# HypC/HybG/HupF hydrogenase chaperone and a nanobody: one mutant at a time

The target is a hydrogenase formation chaperone of the HypC/HybG/HupF family, from Thermoprotei.

Target sequence: MCLGVIGKVVEIDEETKLAKVDVGGAIIQADSSFEDVSVGDYVVVHAGVIISKSTEEDYRLREEIFKAIGY

The binder is a nanobody, and the first reference is this sequence.

Starting nanobody: QVQLQESGGGLVQAGGSLRLSCAASGSISSINRMGWYRQAPGKQRELVAAINSFGGIAYANSVKGRFTISRDNAANTVYLQMNSLKPEDTAVYYCNVLDFISPYDAKNYWGQGTQVTVSS

This is the structural model for those sequences.
Amino acid sequence: MCLGVIGKVVEIDEETKLAKVDVGGAIIQADSSFEDVSVGDYVVVHAGVIISKSTEEDYRLREEIFKAIGY
Amino acid sequence: QVQLQESGGGLVQAGGSLRLSCAASGSISSINRMGWYRQAPGKQRELVAAINSFGGIAYANSVKGRFTISRDNAANTVYLQMNSLKPEDTAVYYCNVLDFISPYDAKNYWGQGTQVTVSS
Repeated sequence: MCLGVIGKVVEIDEETKLAKVDVGGAIIQADSSFEDVSVGDYVVVHAGVIISKSTEEDYRLREEIFKAIGY
Repeated sequence: QVQLQESGGGLVQAGGSLRLSCAASGSISSINRMGWYRQAPGKQRELVAAINSFGGIAYANSVKGRFTISRDNAANTVYLQMNSLKPEDTAVYYCNVLDFISPYDAKNYWGQGTQVTVSS
């Protein structure tokens, strides 16, 4: 079971809608075709797909929760 | 390597229907996105419809309610049912596959395109 990774969109290929997403220093690739996203948006990525928009606050809260429970 | 073979294009009167097919051969990862793009003369290529390996579907606003994308996972084939065609739908339609090899590496494949011409 994968919850998805929160990251910030740093690039979108306008032709293919393939996005690059910064997930805490690593860049992953994800399909942006299924959500209305722009460079600078925070997003949730699951299995190569941007499945929802998120916020900077949600990103920071998720990181803080993971740190608090020992990850 | 992935090879894409498109079929189903042609000439149709406004209000008519066409069904496009694209068969993908070769080695494709279980996580992928298949789709259709189109390019009219003098315009940039635009996404028409996409379907991912989880059943997620997206359409361009200009085709919603008229076009339906589907896929046959066993045959690695994607379809585009185009109903209520308008002259504005005239374009070369391209099959596209995004194959997600890993979180860091996605491979992009294009078909040669099939002409769709809608006469008034």

Every structure and every outcome here is a computer prediction; none comes from a binding experiment. Residues are numbered sequentially along each chain, not by an antibody scheme.

## Arg33Ala

We begin in CDR1, the first of the nanobody's three binding loops. Arg33 is a busy residue in the reference. It forms a salt bridge with the target's Asp31, hydrogen-bonds to Ser33 and to the backbone of Thr16, and lies against Phe34. The mutation replaces this long, charged side chain with alanine's single methyl group.

The mutant is predicted to impair binding severely, so the reference stays as it is. The model finds no placement for Ala33 that it trusts, which means there are no new contacts to interpret. A likely reason is that alanine is too short to span the same surface and has no polar group to offer Asp31, Ser33 or Thr16.

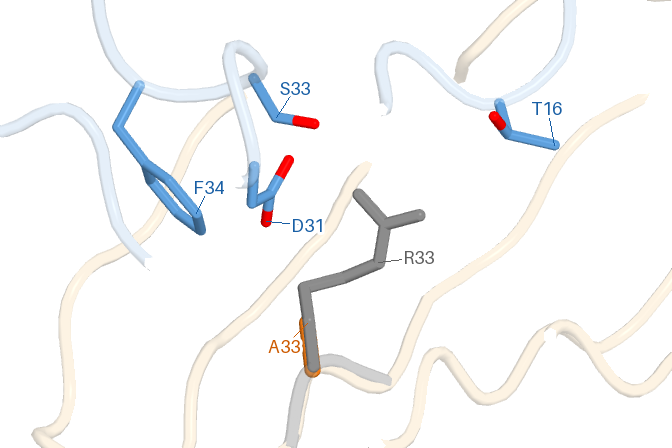
Close-up of Arg33Ala laid onto the earlier design's pose, with the old side chain in gray, the new one in orange, and target residues Thr16, Asp31, Ser33 and Phe34 in blue. Here and below, any dashes link polar atoms that lie close in one sampled model; the text goes by what most predictions agree on, which may be fewer bonds.

## Tyr104Pro/Asn108Thr

Now to CDR3, the third binding loop. Tyr104 rests on the target's Ile27 and Ile28, and its backbone hydrogen-bonds to Gln29. Further along, Asn108 makes only slight contact with Thr16. The mutant puts proline at 104 and threonine at 108.

Binding is predicted to diminish, and the reference does not change. Neither new residue settles into a reliable position in the model. Proline lacks the aromatic ring that covers the two isoleucines, and this may be part of the loss. Because the mutations came together, their separate effects can't be told apart.

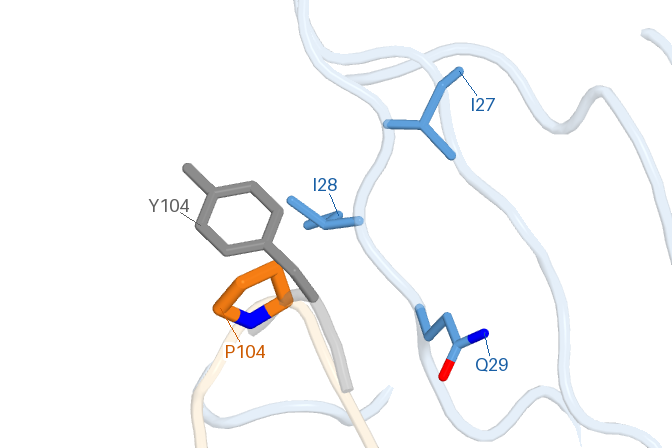
Close-up of Tyr104Pro, with target residues Ile27, Ile28 and Gln29.

## Asn52Thr/Phe54Leu

The next mutant changes two positions in CDR2, the second binding loop. In the reference, Asn52 lies against the target's Phe34, while Phe54 covers Ala47 and Val49. Threonine replaces the asparagine, and leucine replaces the phenylalanine.

This pair is predicted to impair binding by a wide margin; the reference is kept. The prediction gives no dependable view of how Thr52 or Leu54 would meet the target. Leucine is still greasy but smaller than phenylalanine and not aromatic, so poorer cover over Ala47 and Val49 is a plausible contributor. Thr52 could be just as responsible.

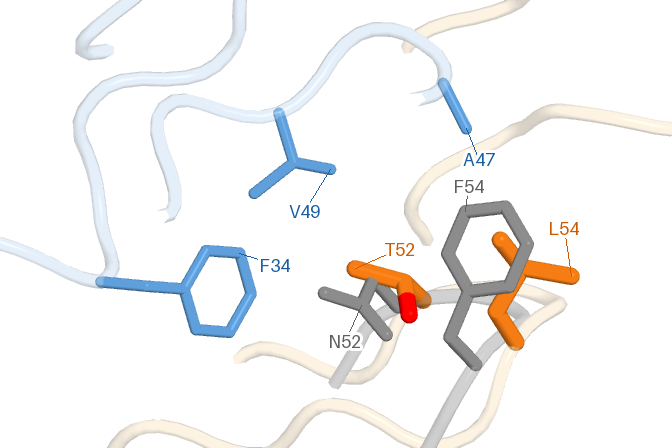
Close-up of Asn52Thr and Phe54Leu, with target residues Phe34, Ala47 and Val49.

## Ile51Trp/Asp105Val

Here the two mutations sit in different loops. Ile51, in CDR2, only grazes the target's Phe34. Asp105, in CDR3, has an equally light touch on Gln29. The mutant carries a large tryptophan at 51 and a greasy valine at 105.

It is predicted to diminish binding, and we go on with the same reference. The modelled interface is too uncertain to show where either new side chain goes. Both old residues had little direct contact to lose, so the contacts alone don't account for the result, and nothing here says which mutation matters more.

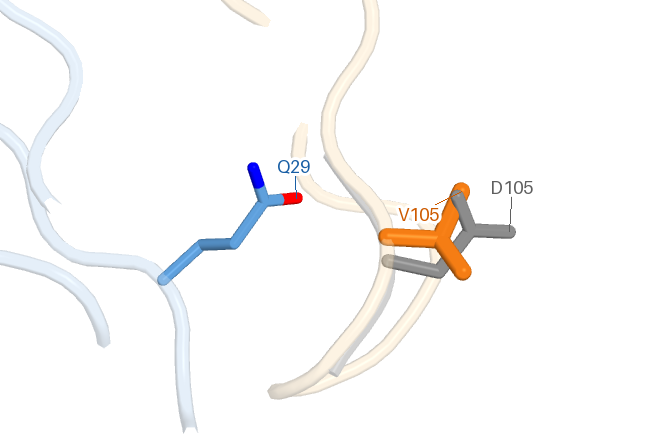
Close-up of Asp105Val, with target residue Gln29.

## Asn52Tyr/Ile57Leu

Back in CDR2, we return to Asn52, which lies against the target's Phe34. Its partner this time is Ile57, which has a faint contact with the same phenylalanine. Tyrosine at 52 brings an aromatic ring; leucine at 57 keeps the size and greasiness almost the same.

The predicted effect on binding is a large loss, so the reference carries on unaltered. No trustworthy arrangement emerges for either residue. One possible reading is that tyrosine is too bulky for the space asparagine fills beside Phe34, but the leucine was changed in the same step and can't be excluded.

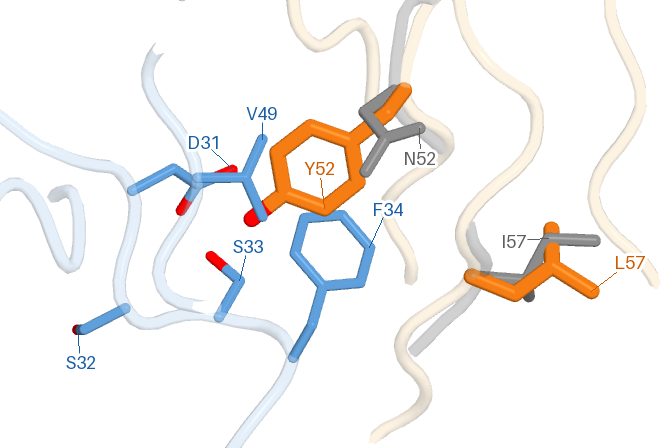
Close-up of Asn52Tyr and Ile57Leu laid onto the earlier design's pose, with target residues Asp31, Ser32, Ser33, Phe34 and Val49.

## Tyr104Val

This mutant has a single mutation in CDR3. Tyr104 still covers the target's Ile27 and Ile28 and hydrogen-bonds to Gln29 through its backbone. Valine is also nonpolar, but it is much smaller and has no ring.

The mutant is predicted to diminish binding, and the reference holds its place. This time the model does show the new residue: Val104 keeps its packing on Ile28, but the contact with Ile27 and the hydrogen bond to Gln29 are gone. The likely reason is size, since valine cannot cover as much of the greasy surface as tyrosine. With no second mutation present, the loss belongs to this change.

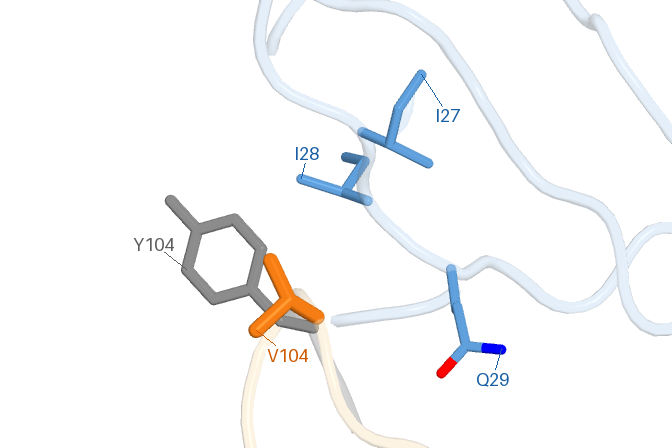
Close-up of Tyr104Val, with target residues Ile27, Ile28 and Gln29.

## Arg33Gln/Ala58Ser

Position 33 returns, now with a different replacement. Arg33 has its salt bridge with the target's Asp31, its hydrogen bonds to Ser33 and the Thr16 backbone, and its packing on Phe34. In CDR2, Ala58 also lies against Phe34. The mutant has glutamine at 33, which is polar but uncharged, and serine at 58, which adds a small hydroxyl group.

Together these mutations are predicted to boost binding strongly, and the mutant becomes the new reference. Gln33 gives up the salt bridge and the hydrogen bonds, yet it packs on Asp31, Phe34 and Val49. Ser58 stays against Phe34 and its side chain gains a hydrogen bond to the backbone of Ser33.

The surroundings shift too. Leu47 now reaches Ser33, Asn52 reaches Val49, and Phe54 reaches His46. In exchange, Arg45 loses its salt bridge with Glu15, Tyr37 loses a hydrogen bond to the Glu15 backbone, and Phe100 no longer packs on Asp31. The added polar contact from serine may help, but the gain belongs to the pair.

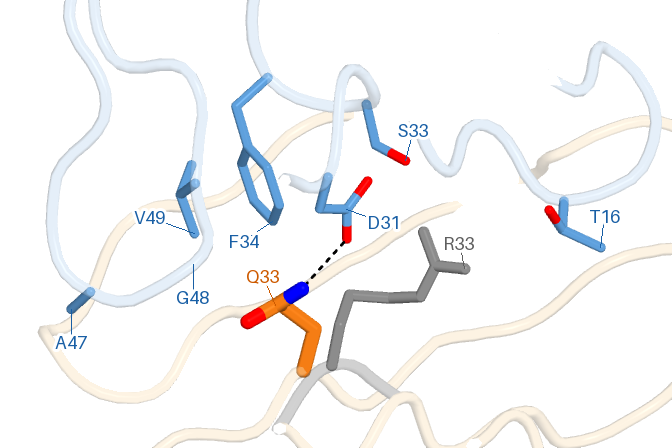
Close-up of Arg33Gln, with target residues Thr16, Asp31, Ser33, Phe34, Ala47, Gly48 and Val49.

## Phe100Asn

From this new reference we go to CDR3. Phe100 spreads over the target's Gln29, Ala30 and Gly48. The mutation exchanges its large aromatic ring for asparagine, which is smaller and polar.

The result is a predicted improvement in binding, and the mutant takes over as the reference. What is surprising is how little Asn100 touches: only light contacts with Gln29, Ala47 and Gly48. Asn52 also loses its packing on Val49. The contact changes therefore don't explain the gain. Perhaps a bulky greasy ring is simply a poor match for a patch containing polar Gln29 and small Ala30 and Gly48, but that is only an inference.

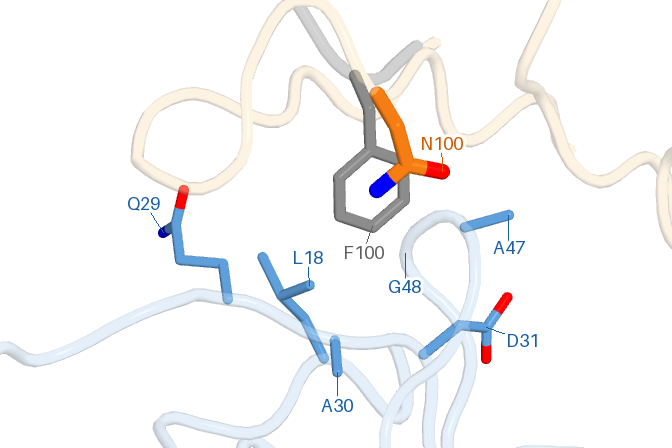
Close-up of Phe100Asn, with target residues Leu18, Gln29, Ala30, Asp31, Ala47 and Gly48.

## Leu98Ile

The next mutation is about as conservative as they come. Leu98, in CDR3, packs on the target's Leu18 and Asp31. Isoleucine has the same atoms and much the same greasiness, but its side chain branches closer to the backbone.

Even so, the mutant is predicted to impair binding badly, and the reference remains in force. The model cannot commit to a position for Ile98. Greasiness has hardly changed, so the shape of the side chain is the likelier culprit.

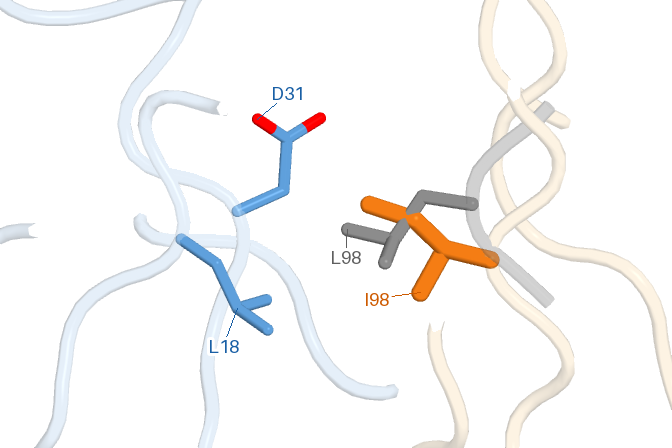
Close-up of Leu98Ile, with target residues Leu18 and Asp31.

## Phe54Tyr

In CDR2, Phe54 now lies across the target's His46, Ala47, Val49 and Ile51. Tyrosine preserves the aromatic ring and adds one hydroxyl group.

Predicted binding falls sharply, and the reference is retained. Tyr54 has no credible placement, so its new surroundings remain unknown. A reasonable inference is that the extra polar group is unwelcome beside nonpolar neighbors such as Ala47, Val49 and Ile51.

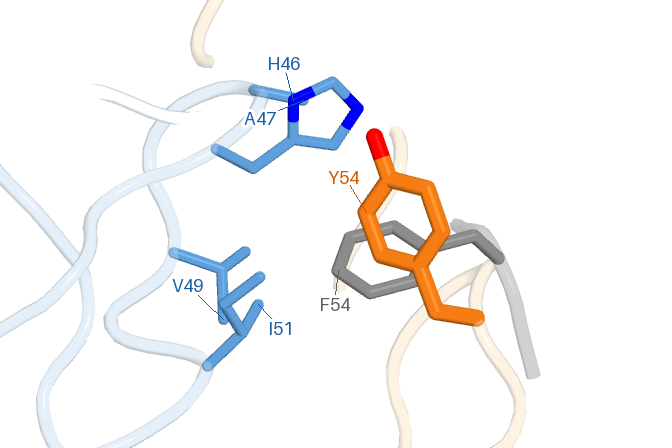
Close-up of Phe54Tyr, with target residues His46, Ala47, Val49 and Ile51.

## Ile31Ser/Asn100Phe

This mutant pairs CDR1 with CDR3. Ile31 packs on the target's Ala47, and Asn100 lightly touches Gln29, Ala47 and Gly48. Serine replaces the isoleucine, while phenylalanine goes back in at 100.

The pair is predicted to diminish binding heavily; the reference is untouched. Neither side chain can be placed with confidence. Serine is smaller and more polar than isoleucine, so it probably makes a weaker partner for Ala47. Restoring Phe100 may also hurt, in line with the earlier gain from removing it, but this mutant can't divide the blame.

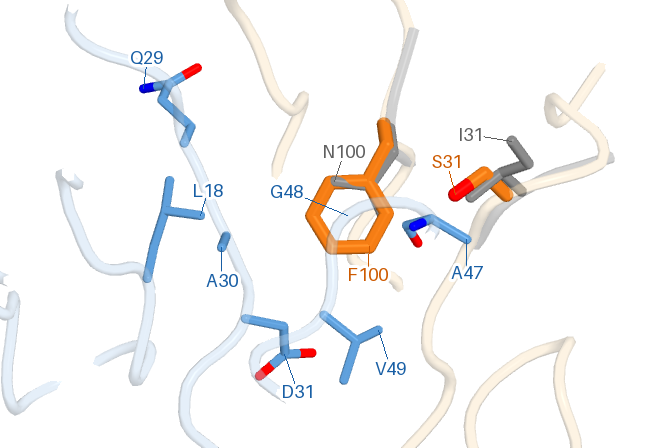
Close-up of Ile31Ser and Asn100Phe laid onto the earlier design's pose, with target residues Leu18, Gln29, Ala30, Asp31, Ala47, Gly48 and Val49.

## Gln33Gly

What happens if position 33 loses its side chain altogether? In the reference, Gln33 packs on the target's Asp31, Phe34 and Val49. Glycine leaves nothing beyond the backbone.

Binding is predicted to be greatly impaired, so Gln33 stays in the reference. The model offers no firm picture of the altered loop. The simplest inference is that the packing from glutamine is lost and glycine has nothing to replace it.

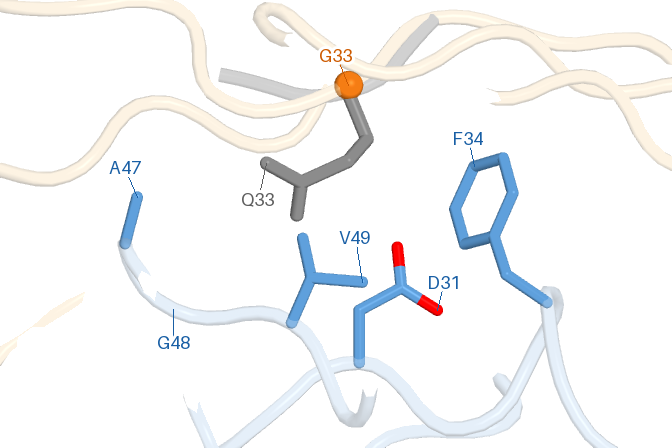
Close-up of Gln33Gly laid onto the earlier design's pose, with target residues Asp31, Phe34, Ala47, Gly48 and Val49.

## Asp105Glu

Asp105 sits in CDR3, where its backbone now hydrogen-bonds to the target's Gln29. Glutamate keeps the negative charge and makes the side chain slightly longer.

The mutant is predicted to diminish binding by a large amount, and the reference stands. Glu105 only brushes Gln29, and the backbone hydrogen bond is absent. Elsewhere, Asn32 gains a hydrogen bond to the Ala47 backbone, but Ile31 leaves Ala47, Gln33 leaves Val49 and Phe54 leaves Ile51. Charge is preserved, so the extra length is a more likely source of trouble.

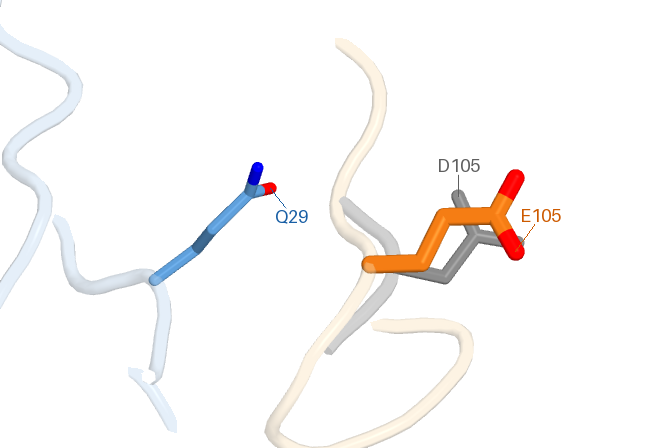
Close-up of Asp105Glu, with target residue Gln29.

## Leu98Asn/Asn108Asp

Two CDR3 positions change here. Leu98 packs on the target's Leu18 and Asp31, and Asn108 now packs on Thr16. Asparagine at 98 is polar, and aspartate at 108 introduces a negative charge.

A severe loss of binding is predicted, and the reference goes forward as before. The new residues have no settled pose to examine. Polar asparagine is a poor chemical match for greasy Leu18, which probably contributes. What the new charge at 108 does cannot be isolated.

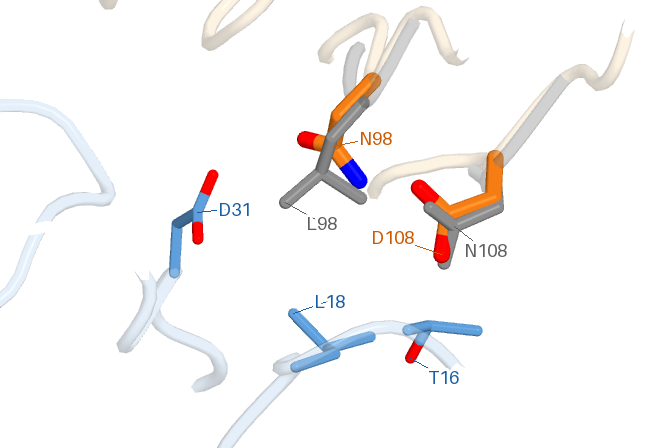
Close-up of Leu98Asn and Asn108Asp laid onto the earlier design's pose, with target residues Thr16, Leu18 and Asp31.

## Asp105Ser

We come back to Asp105 and its backbone hydrogen bond to the target's Gln29. Serine is smaller than aspartate and carries no charge.

Once more the predicted impairment is large, and Asp105 is kept in the reference. Ser105 has just a glancing contact with Gln29, without the hydrogen bond. Asn32 again gains a bond to the Ala47 backbone, while Ile31 loses Ala47, Gln33 loses Val49 and Leu47 loses Ser33. The smaller, uncharged side chain may support this part of the loop less well.

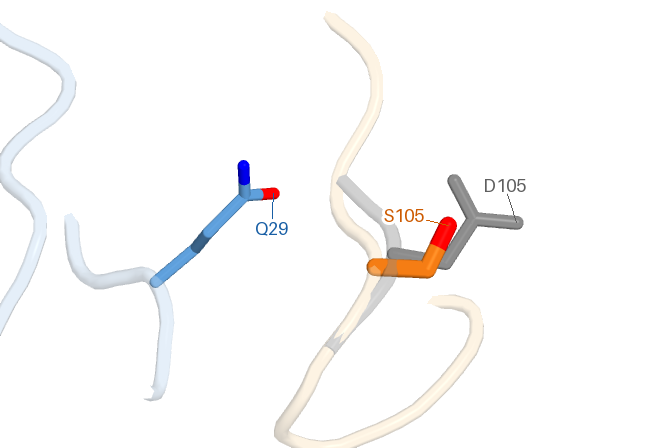
Close-up of Asp105Ser, with target residue Gln29.

## Leu98Ile/Pro103Leu

Isoleucine appears at 98 again, this time with a companion. Leu98 packs on the target's Leu18 and Asp31. Pro103 packs on Ile28 and shares a backbone-to-backbone hydrogen bond with Gln29. Leucine at 103 is greasy too, but more flexible than proline.

The double mutant is predicted to impair binding greatly, leaving the reference in place. Its contacts cannot be read with any assurance. Leu98Ile was already very harmful by itself, so it may explain much of this result; the part played by Pro103Leu remains open.

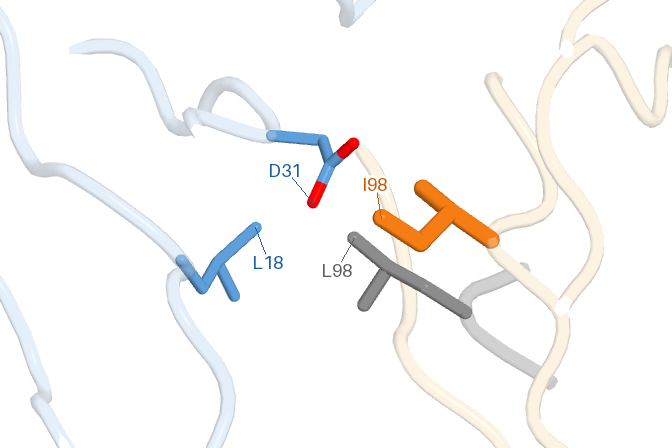
Close-up of Leu98Ile, with target residues Leu18 and Asp31.

## Ala106Ser

Ala106 is a small CDR3 residue in close company: it packs on the target's Leu18 and Gln29, and its backbone hydrogen-bonds to Gln29. Serine adds a single hydroxyl group.

That small addition is predicted to diminish binding drastically, and the reference is not replaced. The model gives no reliable position for Ser106. The added size and polarity may suit the contact with Leu18 poorly, though no new contacts are available to test that idea.

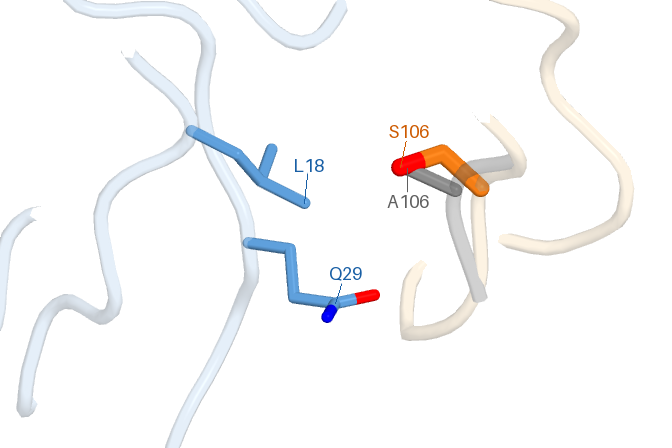
Close-up of Ala106Ser laid onto the earlier design's pose, with target residues Leu18 and Gln29.

## What this target wants from a binder

The best design overall is the reference set by Phe100Asn, which also carries Arg33Gln and Ala58Ser. Its predicted binding is far stronger than that of the starting nanobody, although the modelled interface deserves only moderate confidence.

Best design: QVQLQESGGGLVQAGGSLRLSCAASGSISSINQMGWYRQAPGKQRELVAAINSFGGISYANSVKGRFTISRDNAANTVYLQMNSLKPEDTAVYYCNVLDNISPYDAKNYWGQGTQVTVSS

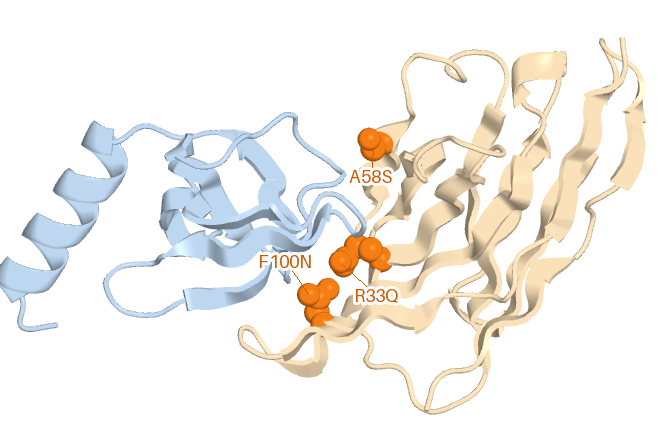
The whole final complex, with the target in pale blue, the binder in pale orange, and the side chains that differ from the start as orange spheres.

In CDR3, the predictions favor leucine at 98 against the target's Leu18 and Asp31; even isoleucine is costly there. They favor a broad aromatic side chain at 104 over Ile27 and Ile28, and a small alanine at 106. Aspartate suits 105 better than glutamate or serine, along with its backbone bond to Gln29. At 100, asparagine is preferred to phenylalanine, though the contacts don't show why.

In CDR2, phenylalanine at 54 looks best against His46, Ala47, Val49 and Ile51. Tyrosine fails there by itself, while the evidence against leucine is shared with Asn52Thr. Asparagine at 52 seems worth keeping beside Phe34, but both of its replacements were tested in pairs.

In CDR1, position 33 needs a side chain with reach: alanine and glycine both fail. Glutamine works well together with serine at 58, so a positive charge facing Asp31 is not essential in that setting. Ile31 is a sensible greasy partner for Ala47, although its one replacement was never tested alone.

The predictions thus favor close-fitting nonpolar side chains over the greasy patches and selected polar ones near Ser33 and Gln29. They advise against trimming position 33 to almost nothing, adding polarity at 54 or 106, or assuming that a chemically similar residue will fit equally well.